Mutations in a nanobody designed against an MpsC domain protein

The target was the Na+-translocating membrane potential-generating system MpsC domain-containing protein.

Target sequence: MTKGQVEAQISEAISKFEFEHMGRGPERIRTIIFQDMIVIRIKGFLSVSEKSLSQTKEGVELVKRMRTALFENARDLLEETIKSVIDVDIISTYSDVSTRTGEKIIAIVADRDIEKTII

Starting nanobody, numbered sequentially along the chain: EVKLVESGGGLVQPGGSLRLSCAASGSLSSFVLIGWYRQTPGKQRDLVADISLRLTTHYGDSVKGRFTISRDNTKNTVYLQMNSLKPEDTAVYYCYGFTQRENLYWGQGTQVTVSS

In silico complex, binder last:
Amino acid sequence: MTKGQVEAQISEAISKFEFEHMGRGPERIRTIIFQDMIVIRIKGFLSVSEKSLSQTKEGVELVKRMRTALFENARDLLEETIKSVIDVDIISTYSDVSTRTGEKIIAIVADRDIEKTII
Amino acid sequence: EVKLVESGGGLVQPGGSLRLSCAASGSLSSFVLIGWYRQTPGKQRDLVADISLRLTTHYGDSVKGRFTISRDNTKNTVYLQMNSLKPEDTAVYYCYGFTQRENLYWGQGTQVTVSS
């Protein structure tokens, strides 16, 4: 498979994961593999309620707390989903959401250069 | 429909203690995050404490070291133990819960008054 085909498969797997476990699909997912890293950007992530909460500093704090808890609860399953597409071990995973744009970013560091495992 | 009901509020002297309870009508395990928010008249609301399904806790800076949050899934209840209470802790305390399906639920609030 090409790098672009692997990136597309990861995006599709994440979209399915989000729909099955979060109850809604994202508007758009973009995945980029670079060396030992996978970066996933998810647009349309925040709900209408969360966007409304984000109008105040206290509401932003709450949204970030809620999103951290969701990620914490889903981390292992997310990593298993990634490993179903690529044969690597995961060293670390990072996530944050922008309350300004409603976009989520996930960064994953693998145990080796992913691009070199793709032929 | 899921409901959150607070109890345990009241009047207490400075330095005293109270324990708030938040009872869920459904399973507490459906909440990935549950905790307490407070509203002081004429002030901004602030996040008091919350606890995740994985038992990770977070406390607001003004209550850290004085308050302890816990959850008992068998009783479908979250507790907030409030020690060393100060007049600044006077507020309406709201329980909130956030589900895996991204639904946010609020209780009706319970009044805590710290005054001599």

All structures and outcomes described here were computed predictions, not experimental measurements.

The first variant carried F98W, and its predicted affinity went up. In the binder's CDR3, Phe98 had rested against target Met66 and Leu70. Trp98 kept Met66, reached Leu53 and Leu62, and hydrogen-bonded to the Leu62 backbone. The larger indole probably suited this hydrophobic helical surface while supplying a donor that phenylalanine lacks. Binder Leu33 lost target Met66, but framework Tyr37 gained a hydrogen bond to target Glu61, and framework Arg45 a salt bridge to target Glu58. This variant became the template, the design on which further mutations were made.

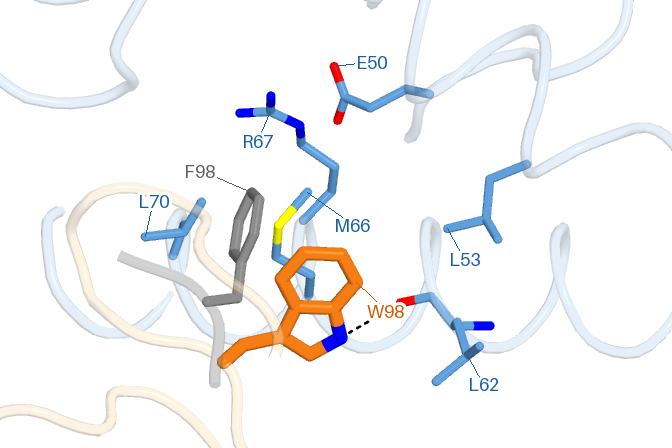
F98W near target Leu53, Leu62, Met66 and Leu70, with the old side chain gray, the new one orange and target residues blue. In every panel, a dashed line is a polar contact in that particular model; the text counts only contacts that most of the models share.

With S52T, the predicted interface was likely worse than the template's. Ser52 in CDR2 had hydrogen-bonded to target Glu72, whereas Thr52 leaned on target Ala69, perhaps because its extra methyl shifted the hydroxyl. Binder Tyr37 also lost its contacts with target Glu61 and Leu62. Serine stayed.

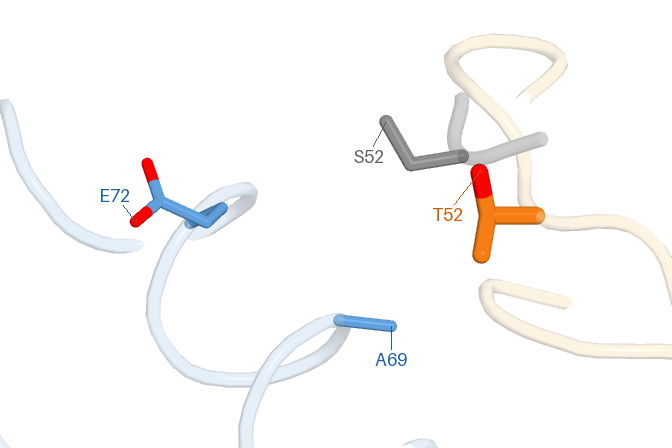
S52T beside target Ala69 and Glu72.

E102A seemed not to matter for predicted binding. Glu102 in CDR3 had formed a salt bridge with target Arg67 and touched Met66 and Leu70, but lay near the target's like-charged Glu50. Alanine kept only Met66. Losing an attraction and a repulsion together may have evened out, and the template was unchanged.

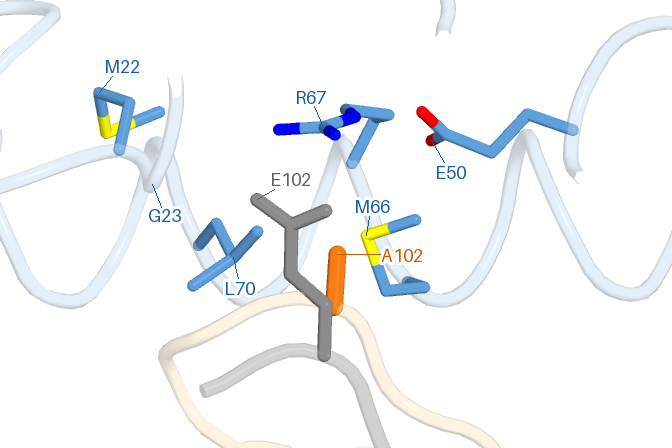
E102A with target Glu50, Met66, Arg67 and Leu70.

For D50G+E102N, predicted affinity went sharply down, and the binder could not be placed reliably. The pair removed the acids behind two salt bridges, CDR2 Asp50 to target Arg65 and binder Glu102 to target Arg67. Since position 102 had tolerated alanine, Asp50 was the likelier loss, though this was not isolated. Neither mutation was kept.

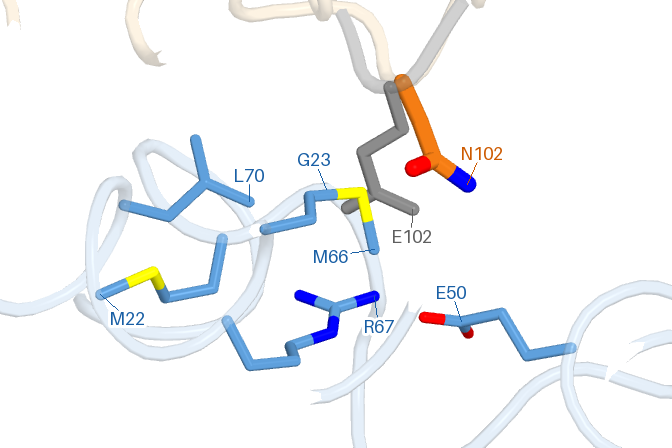
E102N, with the variant laid onto the earlier design's pose, near target Glu50, Met66, Arg67 and Leu70.

The modelled interface for S52T+W98F was likely poorer than that of the template, which was retained. Binder Phe98 returned to target Met66 and Leu70, giving up Leu53 and Leu62, and framework Tyr37 lost its contacts. Binder Thr52 did hold the hydrogen bond to target Glu72 here, so threonine did not always break it. The result was consistent with the earlier preference for tryptophan, although either mutation could have contributed.

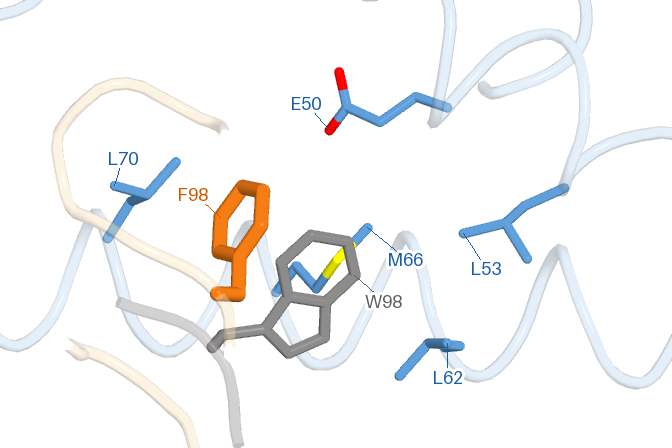
W98F among target Leu53, Leu62, Met66 and Leu70.

V32Y+W98I seemed to hurt predicted binding badly and was dropped. Val32 in CDR1 had nestled against target Ala69, Leu70 and Asn73, where tyrosine may have been too bulky. Isoleucine at binder position 98 lacked both the reach and the ring NH of tryptophan. No dependable complex emerged to show which mattered more.

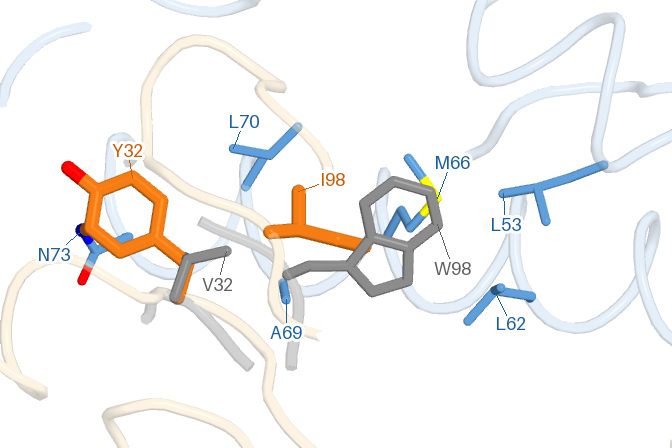
V32Y+W98I with target Leu53, Leu62, Met66, Ala69, Leu70 and Asn73.

With L33V+S52A, expected affinity fell steeply, and the binding geometry was left uncertain. Leu33 in CDR1 had lain against target Arg65 and Ala69, which the shorter valine might not reach. Alanine at binder position 52 removed the hydroxyl that had bonded to target Glu72. The two effects could not be separated, and the template stood.

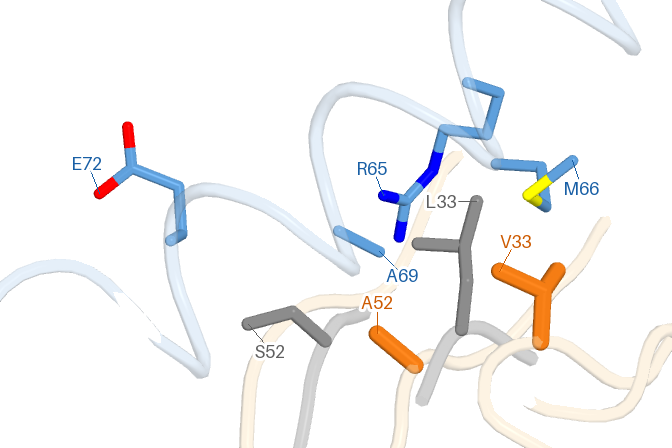
L33V+S52A near target Arg65, Met66, Ala69 and Glu72.

For W98Y, the computed interface was likely worse than the template's. Binder Tyr98 hydrogen-bonded to target Glu50 and Arg67 and, like phenylalanine, sat on Met66 and Leu70. It gave up target Leu53 and Leu62, while framework Tyr37 and Arg45 lost their bonds to target Glu61 and Glu58. The new polar contacts apparently could not replace the fit of the indole, so Trp98 remained.

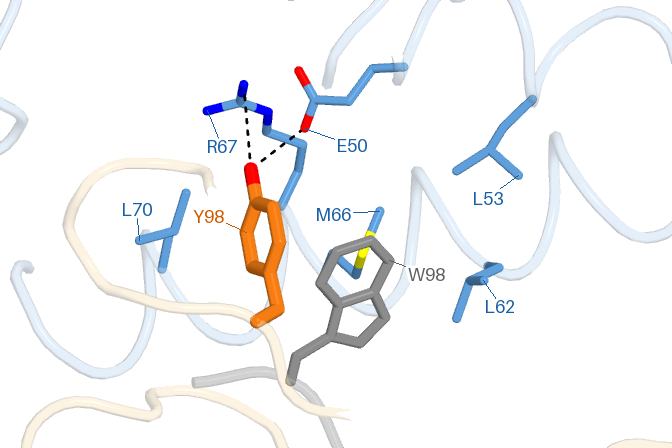
W98Y among target Glu50, Leu53, Leu62, Met66, Arg67 and Leu70.

V32Y+R54F appeared to do great harm to predicted binding, leaving no trustworthy placement. Arg54 in CDR2 had lain along target Glu72 and Asn73 and hydrogen-bonded to the latter, which a phenyl ring cannot do. Both variants with binder Tyr32 had now fared badly, suggesting crowding, but each carried another mutation. The pair was discarded.

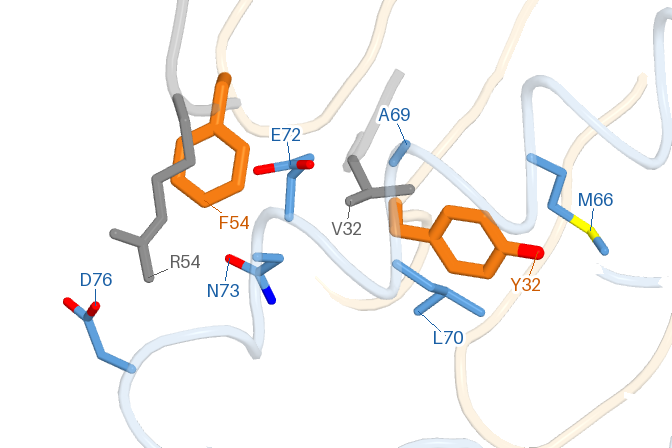
V32Y+R54F beside target Ala69, Leu70, Glu72 and Asn73.

For T99N+E102R, predicted affinity was flat. CDR3 position 99 made no lasting target contact with either side chain. Binder Arg102 formed a salt bridge with target Glu50 and hydrogen bonds to the target backbone at Met22 and Gly23, but sat close to target Arg67. Reversing the charge seemingly traded one mix of attraction and repulsion for another, and the variant was not adopted.

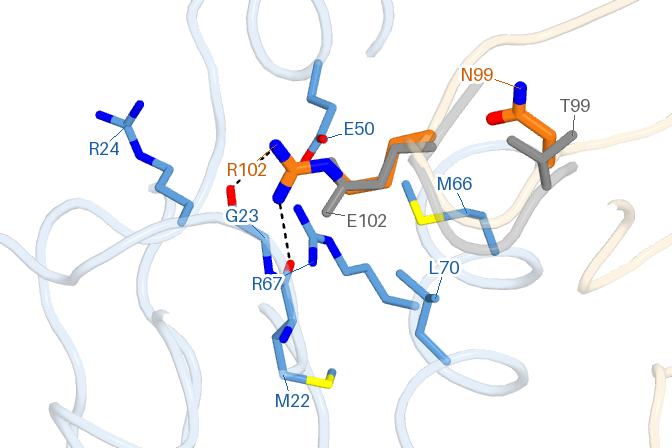
T99N+E102R with target Met22, Gly23, Glu50 and Arg67.

The predicted interface for D50S+Y96R was likely far worse than the template's, and its new contacts could not be read with confidence. Binder Ser50 lacked the charge that had paired with target Arg65. In CDR3, arginine replaced the Tyr96 ring that had covered target Leu62, potentially bringing a charge to a hydrophobic spot. Either could have been responsible, and neither was carried forward.

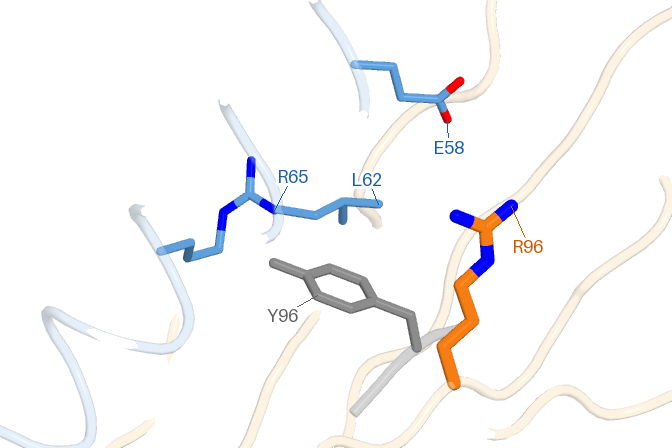
Y96R near target Glu58, Leu62 and Arg65.

S52V+R54M seemed to weaken modelled binding severely and was set aside. Both CDR2 side chains became nonpolar, losing the groups that had hydrogen-bonded to target Glu72 and Asn73. This polar patch may have been left short of partners, but there was no reliable structure to confirm it.

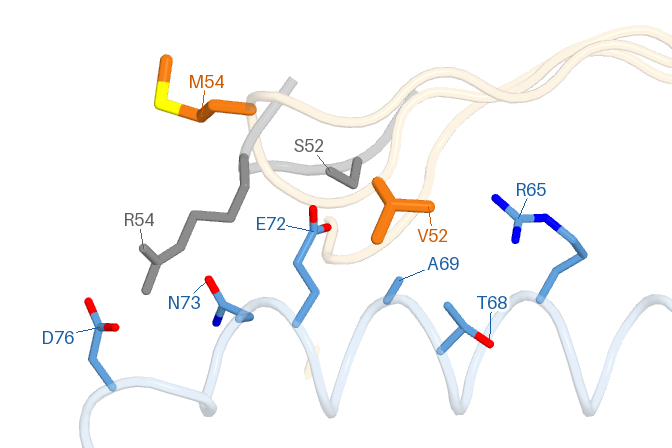
S52V+R54M, with the variant laid onto the earlier design's pose, near target Ala69, Glu72 and Asn73.

With Q100L+E102A, predicted affinity rose, and this variant became the template. In CDR3, Leu100 only grazed target Leu70 and Asn73, as Gln100 had. Binder Ala102 again kept target Met66 while shedding the charge interactions with Glu50 and Arg67. E102A alone had been neutral, which pointed to Leu100 or to the combination, but the contacts did not explain the gain.

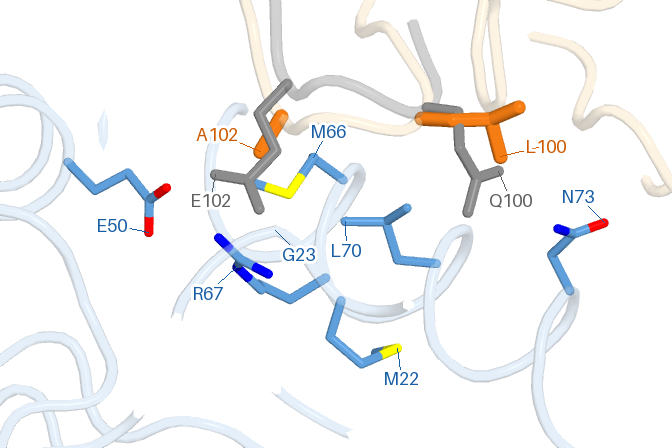
Q100L+E102A with target Glu50, Met66, Arg67, Leu70 and Asn73.

For R54K, the modelled interface was likely on a par with the new template's. In that template, binder Arg54 rested on target Glu72 and Asn73 without its earlier hydrogen bonds, and lysine did the same. One long, positive side chain apparently served as well as the other beside the acidic Glu72. Arginine was retained.

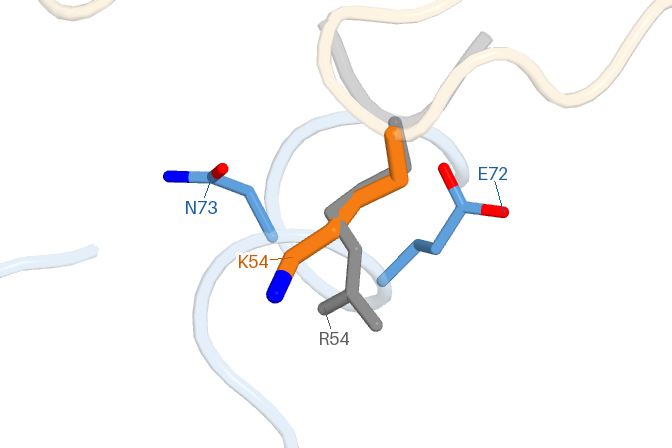
R54K beside target Glu72 and Asn73.

S52T, made this time on the new template, again seemed to hurt predicted binding and was not kept. Binder Thr52 exchanged the hydrogen bond to target Glu72 for contact with Ala69. Binder Val32 lost target Asn73, binder Leu33 moved from target Ala69 to Met66, and framework Tyr37 lost its bond to target Glu61. New hydrogen bonds from binder His58 to target Arg65 and from binder Arg101 to the target's Glu20 backbone apparently did not compensate.

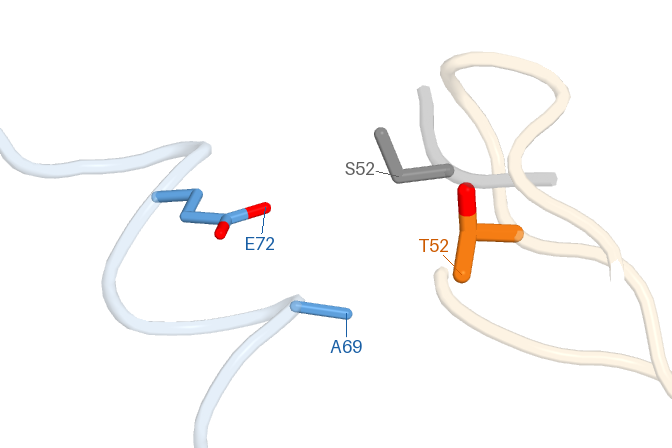
S52T with target Ala69 and Glu72.

For L33T, predicted affinity dropped sharply, no convincing binding arrangement was found, and the template held. Binder Leu33 had contacted target Arg65 and Ala69. Threonine is shorter, more polar and branched next to the backbone, so it probably could not cover the same nonpolar surface. Here a single mutation showed how sensitive this position was.

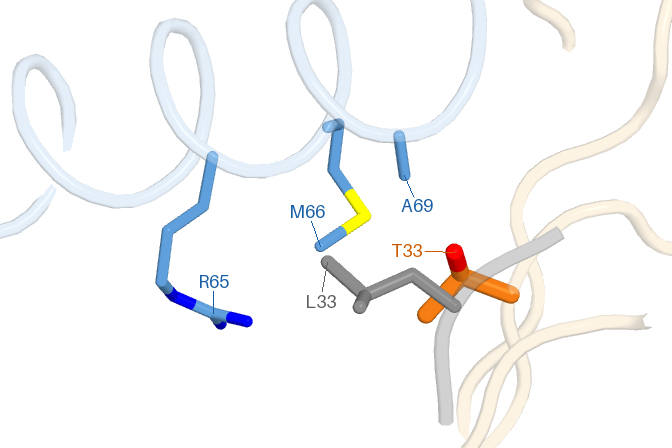
L33T near target Arg65, Met66 and Ala69.

The best design overall carried F98W+Q100L+E102A. It was predicted to bind far better than the starting nanobody, with moderate confidence in the modelled interface.

Final sequence: EVKLVESGGGLVQPGGSLRLSCAASGSLSSFVLIGWYRQTPGKQRDLVADISLRLTTHYGDSVKGRFTISRDNTKNTVYLQMNSLKPEDTAVYYCYGWTLRANLYWGQGTQVTVSS

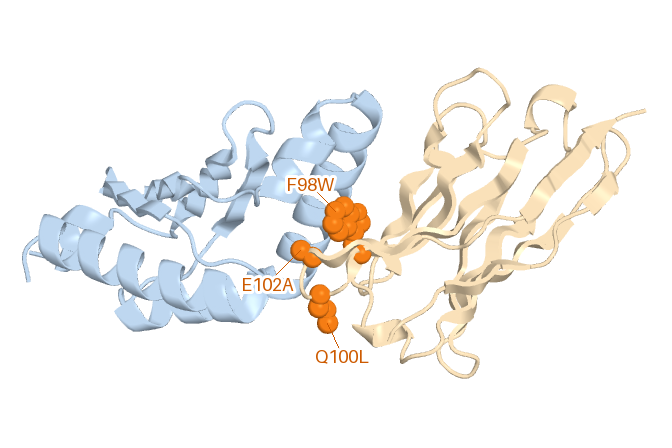
The whole final complex, with the target pale blue, the binder pale orange and the side chains that differ from the start as orange spheres.

Against this largely helical site, the predictions favored a hydrophobic center flanked by matched polar groups. Binder position 98 did best as tryptophan, covering target Leu53, Leu62 and Met66 and bonding to the Leu62 backbone, while binder Tyr96 and Trp106 also met Leu62. Single mutations supported leucine at binder position 33, against target Arg65 and Ala69, and a small serine at 52, facing target Glu72. Paired mutations suggested, less firmly, keeping a compact valine at binder position 32 and aspartate at 50, opposite target Arg65. Binder Tyr37, Arg45 and Thr56 partnered target Glu61, Glu58 and Glu72, respectively, but were never varied.

The predictions allowed arginine or lysine at binder position 54 and tolerated alanine or either charge at 102, with Leu100 plus Ala102 the favored combination. They disfavored smaller rings at 98, threonine at 33 or 52, and the pairs that put tyrosine at 32 or stripped CDR2 of its charged and hydrogen-bonding groups.